Scientist: One arginine on this target, an XRE family transcriptional regulator from Fibrobacter, meets a glutamate and two tyrosines of a 66-residue minibinder.

The target is: MYYEPLLLHEAVRLLLISIRQKRRHTQHSLSLESGISRQFISQMECGMKLPSIVTLSQLSLALKTNMSTLVVELDRIYQHLFRQRQARQDDNTEDYSARNAADTRTPSLEYIRRARGLDKP

The starting binder is: PTYSPERIRELEAKLRRYLRAERRAEESGFSDEDIEATDEAQDDFFGAFPTPDDALDVYINFMARQ

Folding the sequences together gives this model.
Amino acid sequence: MYYEPLLLHEAVRLLLISIRQKRRHTQHSLSLESGISRQFISQMECGMKLPSIVTLSQLSLALKTNMSTLVVELDRIYQHLFRQRQARQDDNTEDYSARNAADTRTPSLEYIRRARGLDKP
Amino acid sequence: PTYSPERIRELEAKLRRYLRAERRAEESGFSDEDIEATDEAQDDFFGAFPTPDDALDVYINFMARQ
Repeated sequence: MYYEPLLLHEAVRLLLISIRQKRRHTQHSLSLESGISRQFISQMECGMKLPSIVTLSQLSLALKTNMSTLVVELDRIYQHLFRQRQARQDDNTEDYSARNAADTRTPSLEYIRRARGLDKP
Repeated sequence: PTYSPERIRELEAKLRRYLRAERRAEESGFSDEDIEATDEAQDDFFGAFPTPDDALDVYINFMARQ
């Protein structure tokens, strides 16, 4: 079992947004509680940075949880993203009239760029 | 939850505004002003849902169609 790097970045960003919102933290209050800069939190939530083990420890303490819980939730979100990507690829293959041009790639930089509106209009 | 087409349009408009704010923050090198604007747009989108999982469903479906 392995994690695709770009899909992992997406899973990390969604994990942080989700649990921070559930714990009723702003980026500012999480920054104060964790000792992690607001800029770094924003970068992680934009999918630009991954947390180190030390950073995960700081986050777990500030979020009133533990690292094992964060990692389990990260995996849950990753698997959800992976299944949805596979479902869209399968659906696209069946609906795509060319059928032979179906893109079965793992999530790519293009997917991440589209998710952020960076790709184009 | 099932959303009406009009409600989906509203939620996706919030999502587009949030994603544009993120792009602006990346382009500015994460200035304090752009971080603040992104945080507000993110809260507006995610805050429109009873749970974060509901927001994720809308987010993922939107990205798959882009």

Colleague: Every structure and outcome here is computed, and none is measured. Replacements are in the binder, and each mutant is compared with the parent, the best design so far.

Scientist: How does E22R affect affinity?

Colleague: Predicted affinity decreases. In helix 1, E22 forms a salt bridge with target R13 and rests against target C46. The mutant has no reliable pose, plausibly because arginine turns attraction to R13 into repulsion. E22 stays.

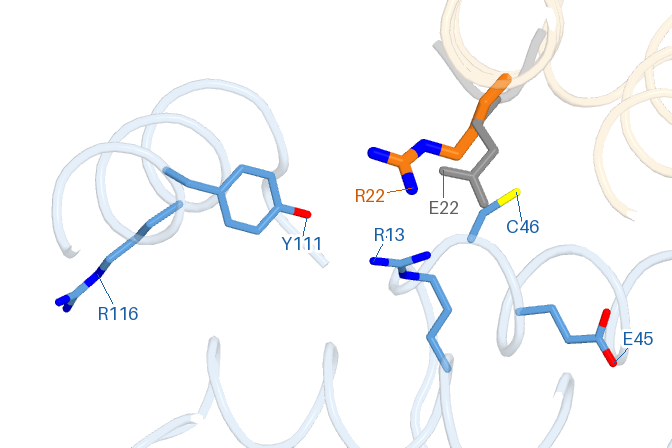
E22R near target R13, E45 and C46, with the old side chain gray, the new one orange and target residues blue. Dashes in these pictures mark polar contacts in a single prediction; the text counts only contacts that most of the models share.

Scientist: Which direction does binding move with Y18W?

Colleague: Sharply upward, in the prediction. Y18, in helix 1, hydrogen-bonds to target R13, whereas tryptophan lies against target I17. Covering that hydrophobic side chain with a larger ring seems worth more than the hydrogen bond. This mutant becomes the parent.

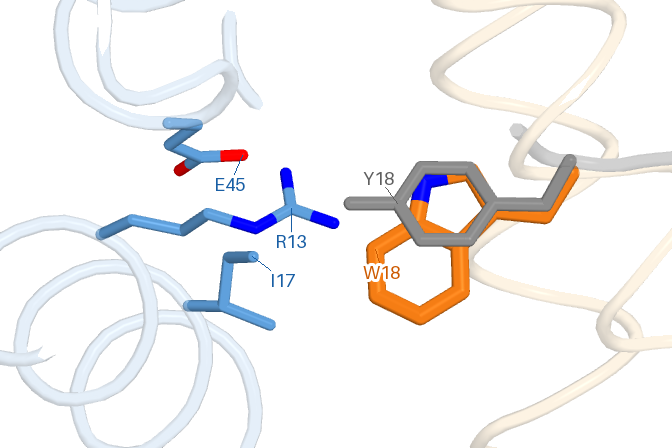
Y18W with target R13, I17 and E45.

Scientist: What does L19E do to binding?

Colleague: It impairs modelled binding, so L19 stays. This helix 1 leucine only grazes target R13, while glutamate contacts target R116 and L118. Elsewhere, binder E22 gains a salt bridge to target R116, and binder Q42 loses its hydrogen bond to target Q21. These mixed changes don't clearly explain the decline.

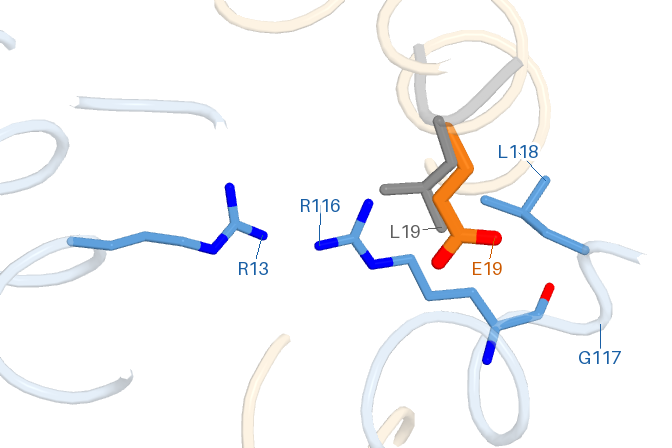
L19E with target R13, R116 and L118.

Scientist: What would you expect from Y59S?

Colleague: Expect much weaker binding. From helix 3, Y59 hydrogen-bonds to target E10 and R13 and presses against target E10 and L14. Serine, probably too short, keeps no stable contact. The binder shifts, and its L56 and I60 lose target L14 and L81, respectively. Y59 stays.

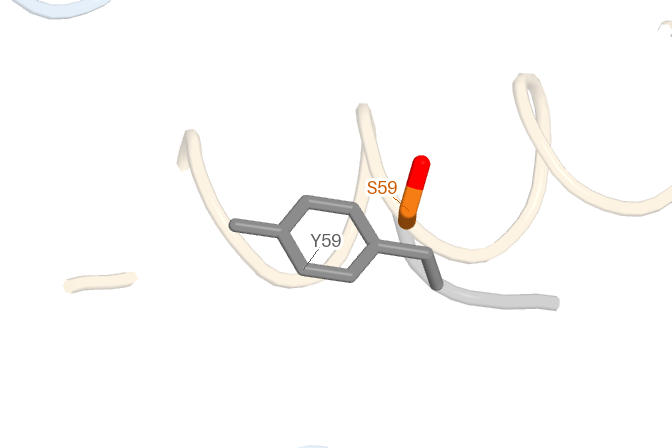
Y59S, with the old binder laid onto the new pose.

Scientist: Could Y59D cost the binder some of its grip?

Colleague: Yes, the predicted grip loosens greatly, and no dependable pose emerges. Aspartate could in principle pair with target R13, but it lacks the ring that covers target L14 and may repel target E10. The parent stands.

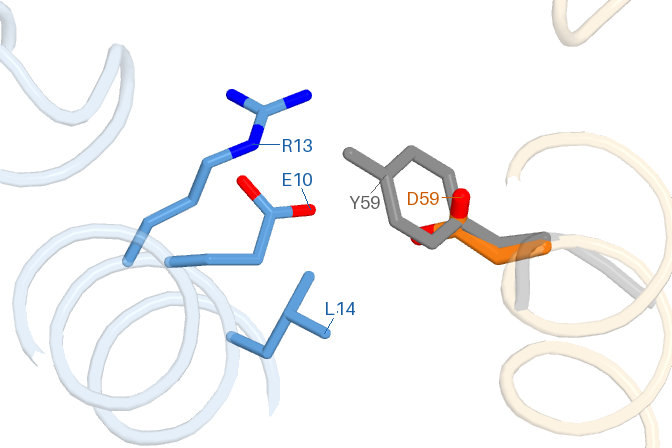
Y59D laid onto the parent's pose, with target E10, R13 and L14.

Scientist: How does Y59K affect affinity?

Colleague: Computed affinity decreases steeply, again without a convincing pose. Lysine might complement target E10, but would also be near positive R13. With serine and both charges faring badly, I infer that this spot favors tyrosine's combination of ring and hydroxyl. Y59 remains.

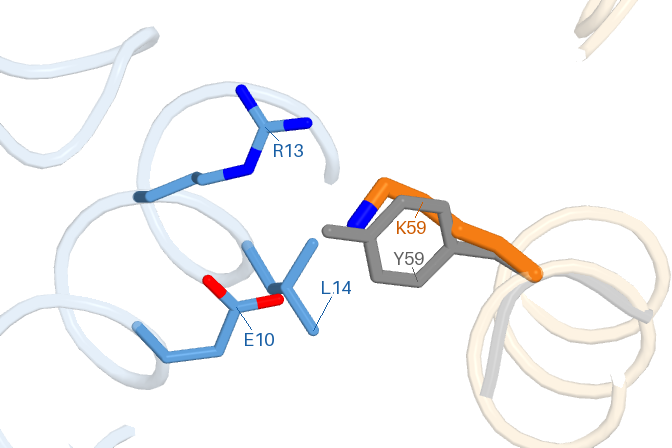
Y59K laid onto the parent's pose, with target E10, R13 and L14.

Scientist: Which way does binding move with E22L?

Colleague: Far downward, by prediction, and the binder's placement becomes uncertain. Leucine might suit target C46, but cannot form glutamate's salt bridge with target R13. Together with E22R, that suggests the negative charge itself matters. E22 is kept.

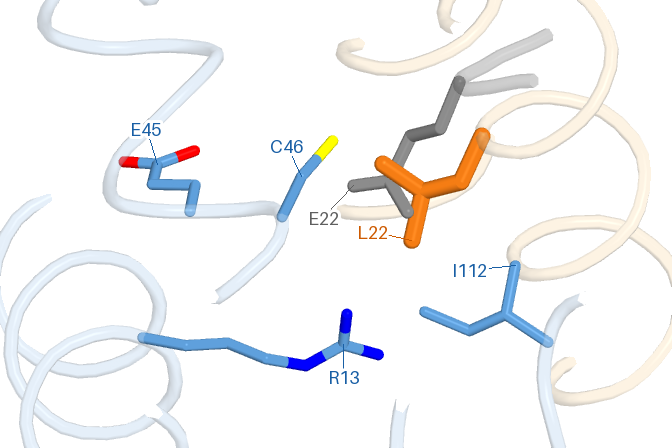
E22L with target R13, E45 and C46.

Scientist: Explain what I60H does to binding.

Colleague: It leaves predicted binding about unchanged. I60, in helix 3, nestles against target L14, H80, L81 and Q84, while histidine merely brushes L14. The pose shifts and other contacts go, including binder D39's salt bridge with target R20. The contacts don't explain why this costs so little. The parent keeps I60.

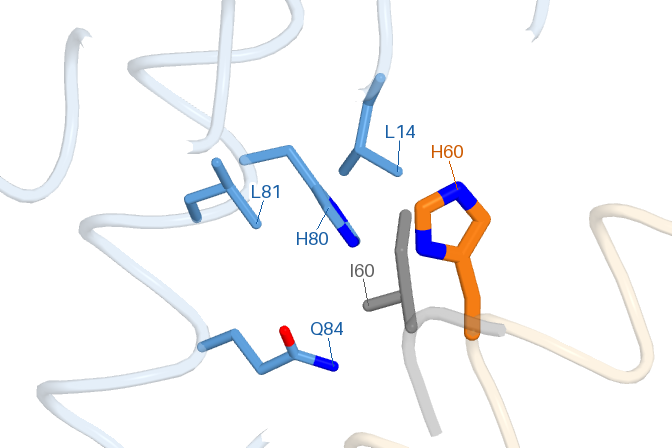
I60H with target L14, H80, L81 and Q84.

Scientist: What should I expect with D43P?

Colleague: Expect weaker binding, likely. D43, in helix 2, hydrogen-bonds to target Q21. Proline bonds to it through the backbone, but the pose moves: binder F46 and P52 lose Q21, although F46 and binder L56 find new partners. Proline may distort the helix. D43 stays.

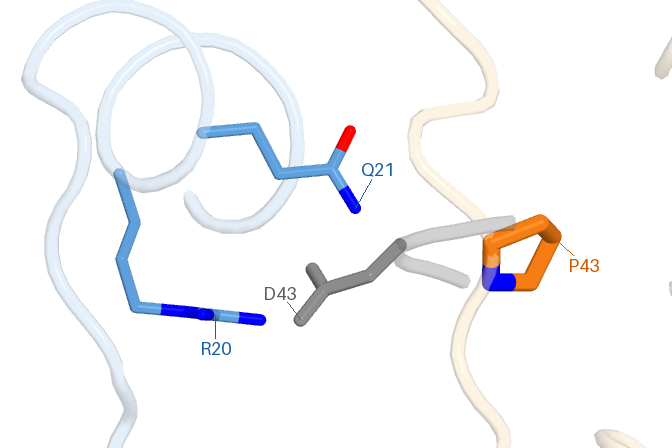
D43P with target R20 and Q21.

Scientist: Could F46I cost the binder some grip?

Colleague: No, the modelled grip tightens. F46, in helix 2, touches target I17 and Q21, and isoleucine keeps only Q21. However, binder L56 now reaches I17, binder M63 meets target Y111, and binder R20 forms a salt bridge with target D119. The smaller side chain may let its neighbors settle better. This is the new parent.

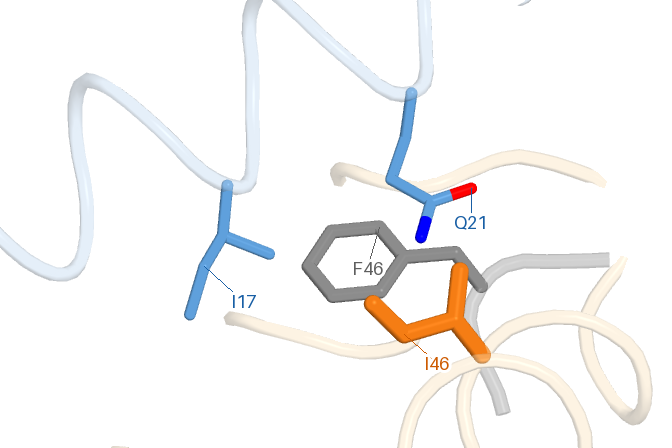
F46I with target I17 and Q21.

Scientist: What is the effect of M63L on affinity?

Colleague: Predicted affinity decreases greatly. M63, in helix 3, leans on target Y111, and the mutant has no trustworthy pose. Both side chains are hydrophobic, so methionine's reach and flexibility may be what branched leucine lacks. M63 stays.

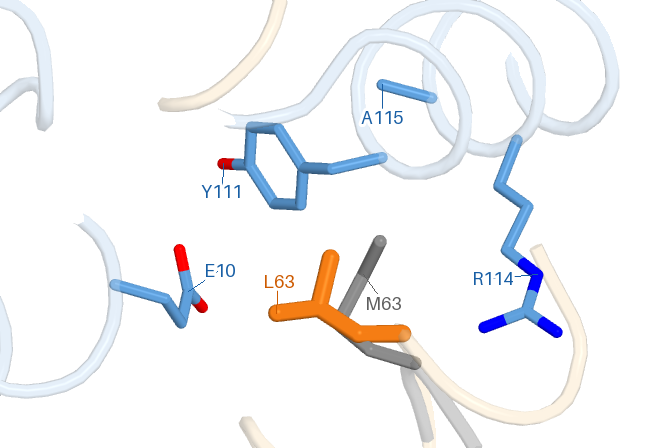
M63L laid onto the parent's pose, with target Y111, R114 and A115.

Scientist: Where does binding move with A64T?

Colleague: Nowhere much; the prediction stays flat. Alanine contacts target R88, and threonine contacts target Q84 instead. This spot near the binder's end seems to trade one peripheral contact for another. A64 is retained.

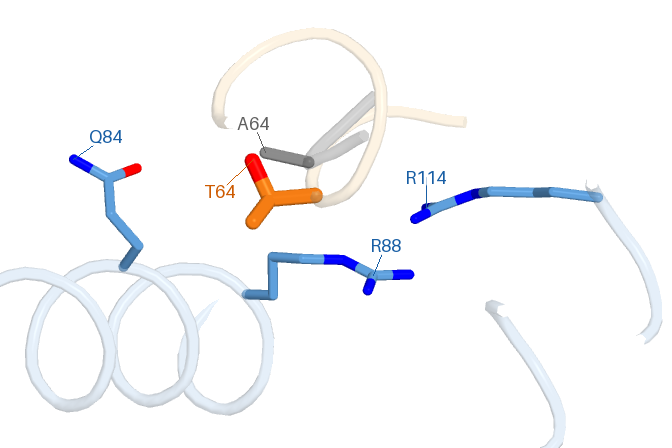
A64T with target Q84, R88 and R114.

Scientist: What does Q42I do to binding?

Colleague: It impairs computed binding. From helix 2, Q42 touches target I17 and hydrogen-bonds to target R20, Q21 and E45. Isoleucine keeps the I17 contact, but its side chain cannot make those bonds. Gains elsewhere, such as binder I46 reaching I17, apparently don't compensate. Q42 stays.

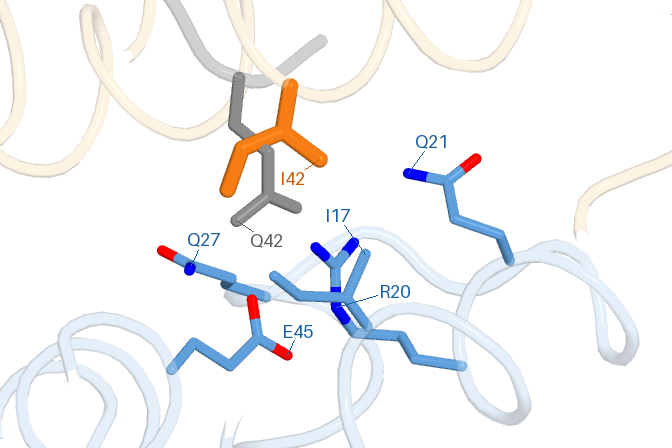
Q42I with target I17, R20, Q21 and E45.

Scientist: What would you expect from L56S?

Colleague: Expect far weaker binding. L56, in helix 3, sits against target I17 and S18, and with serine no credible pose appears. A small polar side chain probably leaves that surface poorly covered, and may also weaken the helix. L56 remains.

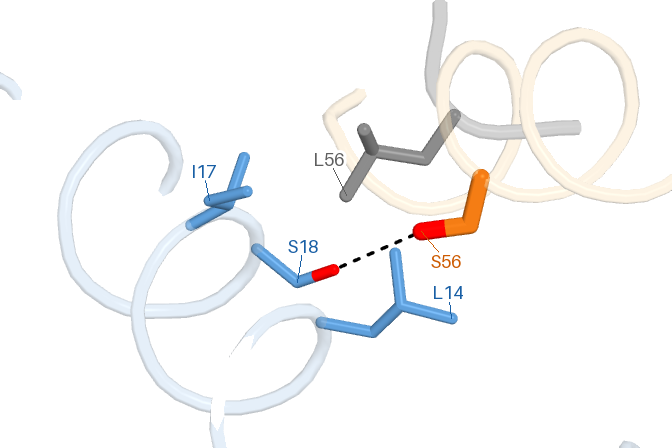
L56S with target L14, I17 and S18.

Scientist: Could E27A cost the binder some grip?

Colleague: No, the predicted grip stays about as before. Neither side chain at this helix 1 position holds a steady contact with the target. Binder R20 loses its salt bridge to target D119, which suggests that pairing contributes little. The parent keeps E27.

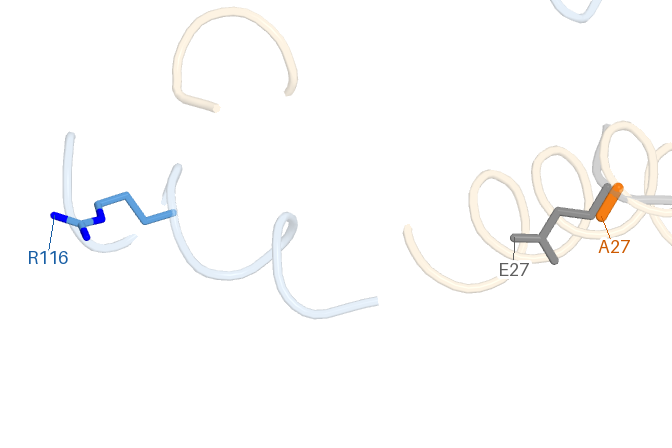
E27A with target R116.

Scientist: How does E26I affect affinity?

Colleague: Modelled affinity increases. In helix 1, both glutamate and isoleucine lie against target M48, and a hydrocarbon side chain is probably the better partner for methionine. The gain comes even though binder R20 loses target D119 and binder L56 loses target I17. This mutant becomes the parent.

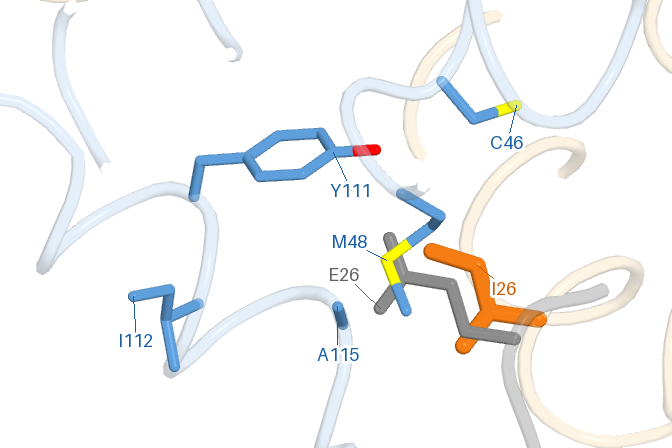
E26I with target C46, M48 and Y111.

Scientist: Which direction does binding move with F30Y?

Colleague: Downward, in the prediction. From the loop after helix 1, F30 fits against target Q39, S42, Q43, C46 and M48. Tyrosine keeps only Q39 and Q43 as the pose shifts, though binder I26 picks up C46. The added hydroxyl may be hard to bury there. F30 stays.

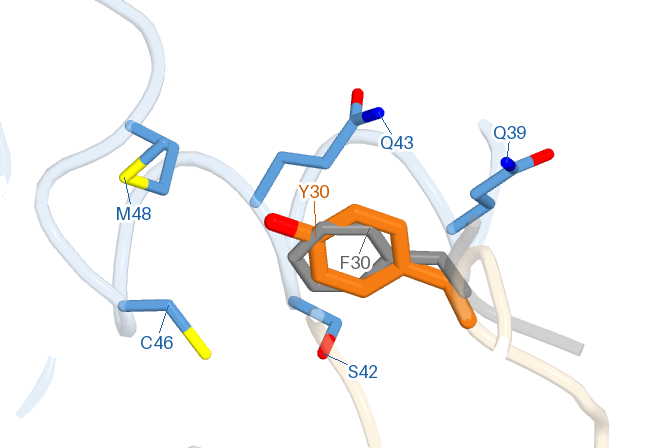
F30Y with target Q39, S42, Q43, C46 and M48.

Scientist: Which design ranks highest overall?

Colleague: The one carrying Y18W+E26I+F46I, which is predicted to bind far better than the start and has a confidently modelled interface.

Its sequence is: PTYSPERIRELEAKLRRWLRAERRAIESGFSDEDIEATDEAQDDFIGAFPTPDDALDVYINFMARQ

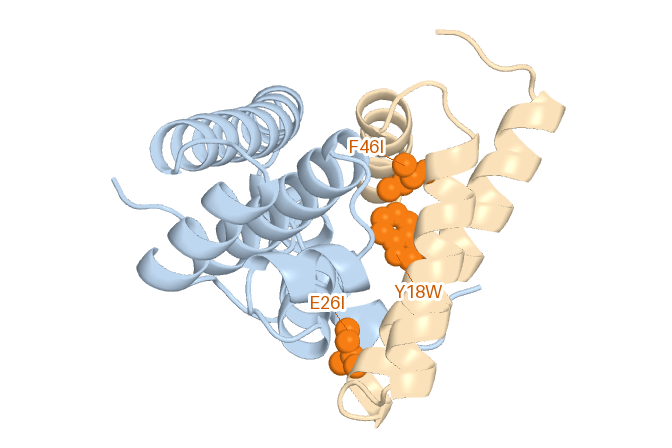
The final complex, with the target pale blue, the binder pale orange and side chains that differ from the start as orange spheres.

Scientist: So what does this target want from a binder?

Colleague: The predictions favor specific polar partners alongside well-fitted hydrophobic ones. Around target R13, that means glutamate at binder position 22 and tyrosine at 59. Target R20, Q21 and E45 suit a hydrogen-bonding glutamine at binder position 42. Binder E36 and D39 also pair with target arginines, though no mutant probes them.

For packing, the favored binder residues are W18 against target I17, I26 against target M48, and I46 against target Q21, along with F30's plain aromatic ring, L56's hydrophobic bulk and M63's flexible chain. Binder positions 27, 60 and 64 tolerate the one replacement tried at each.

The predictions argue against removing the binder's acid at 22 or tyrosine at 59, and against glutamate at 19, isoleucine at 42, proline at 43 or serine at 56. Even the conservative-looking F30Y and M63L are disfavored, so exact shape appears to matter alongside chemistry.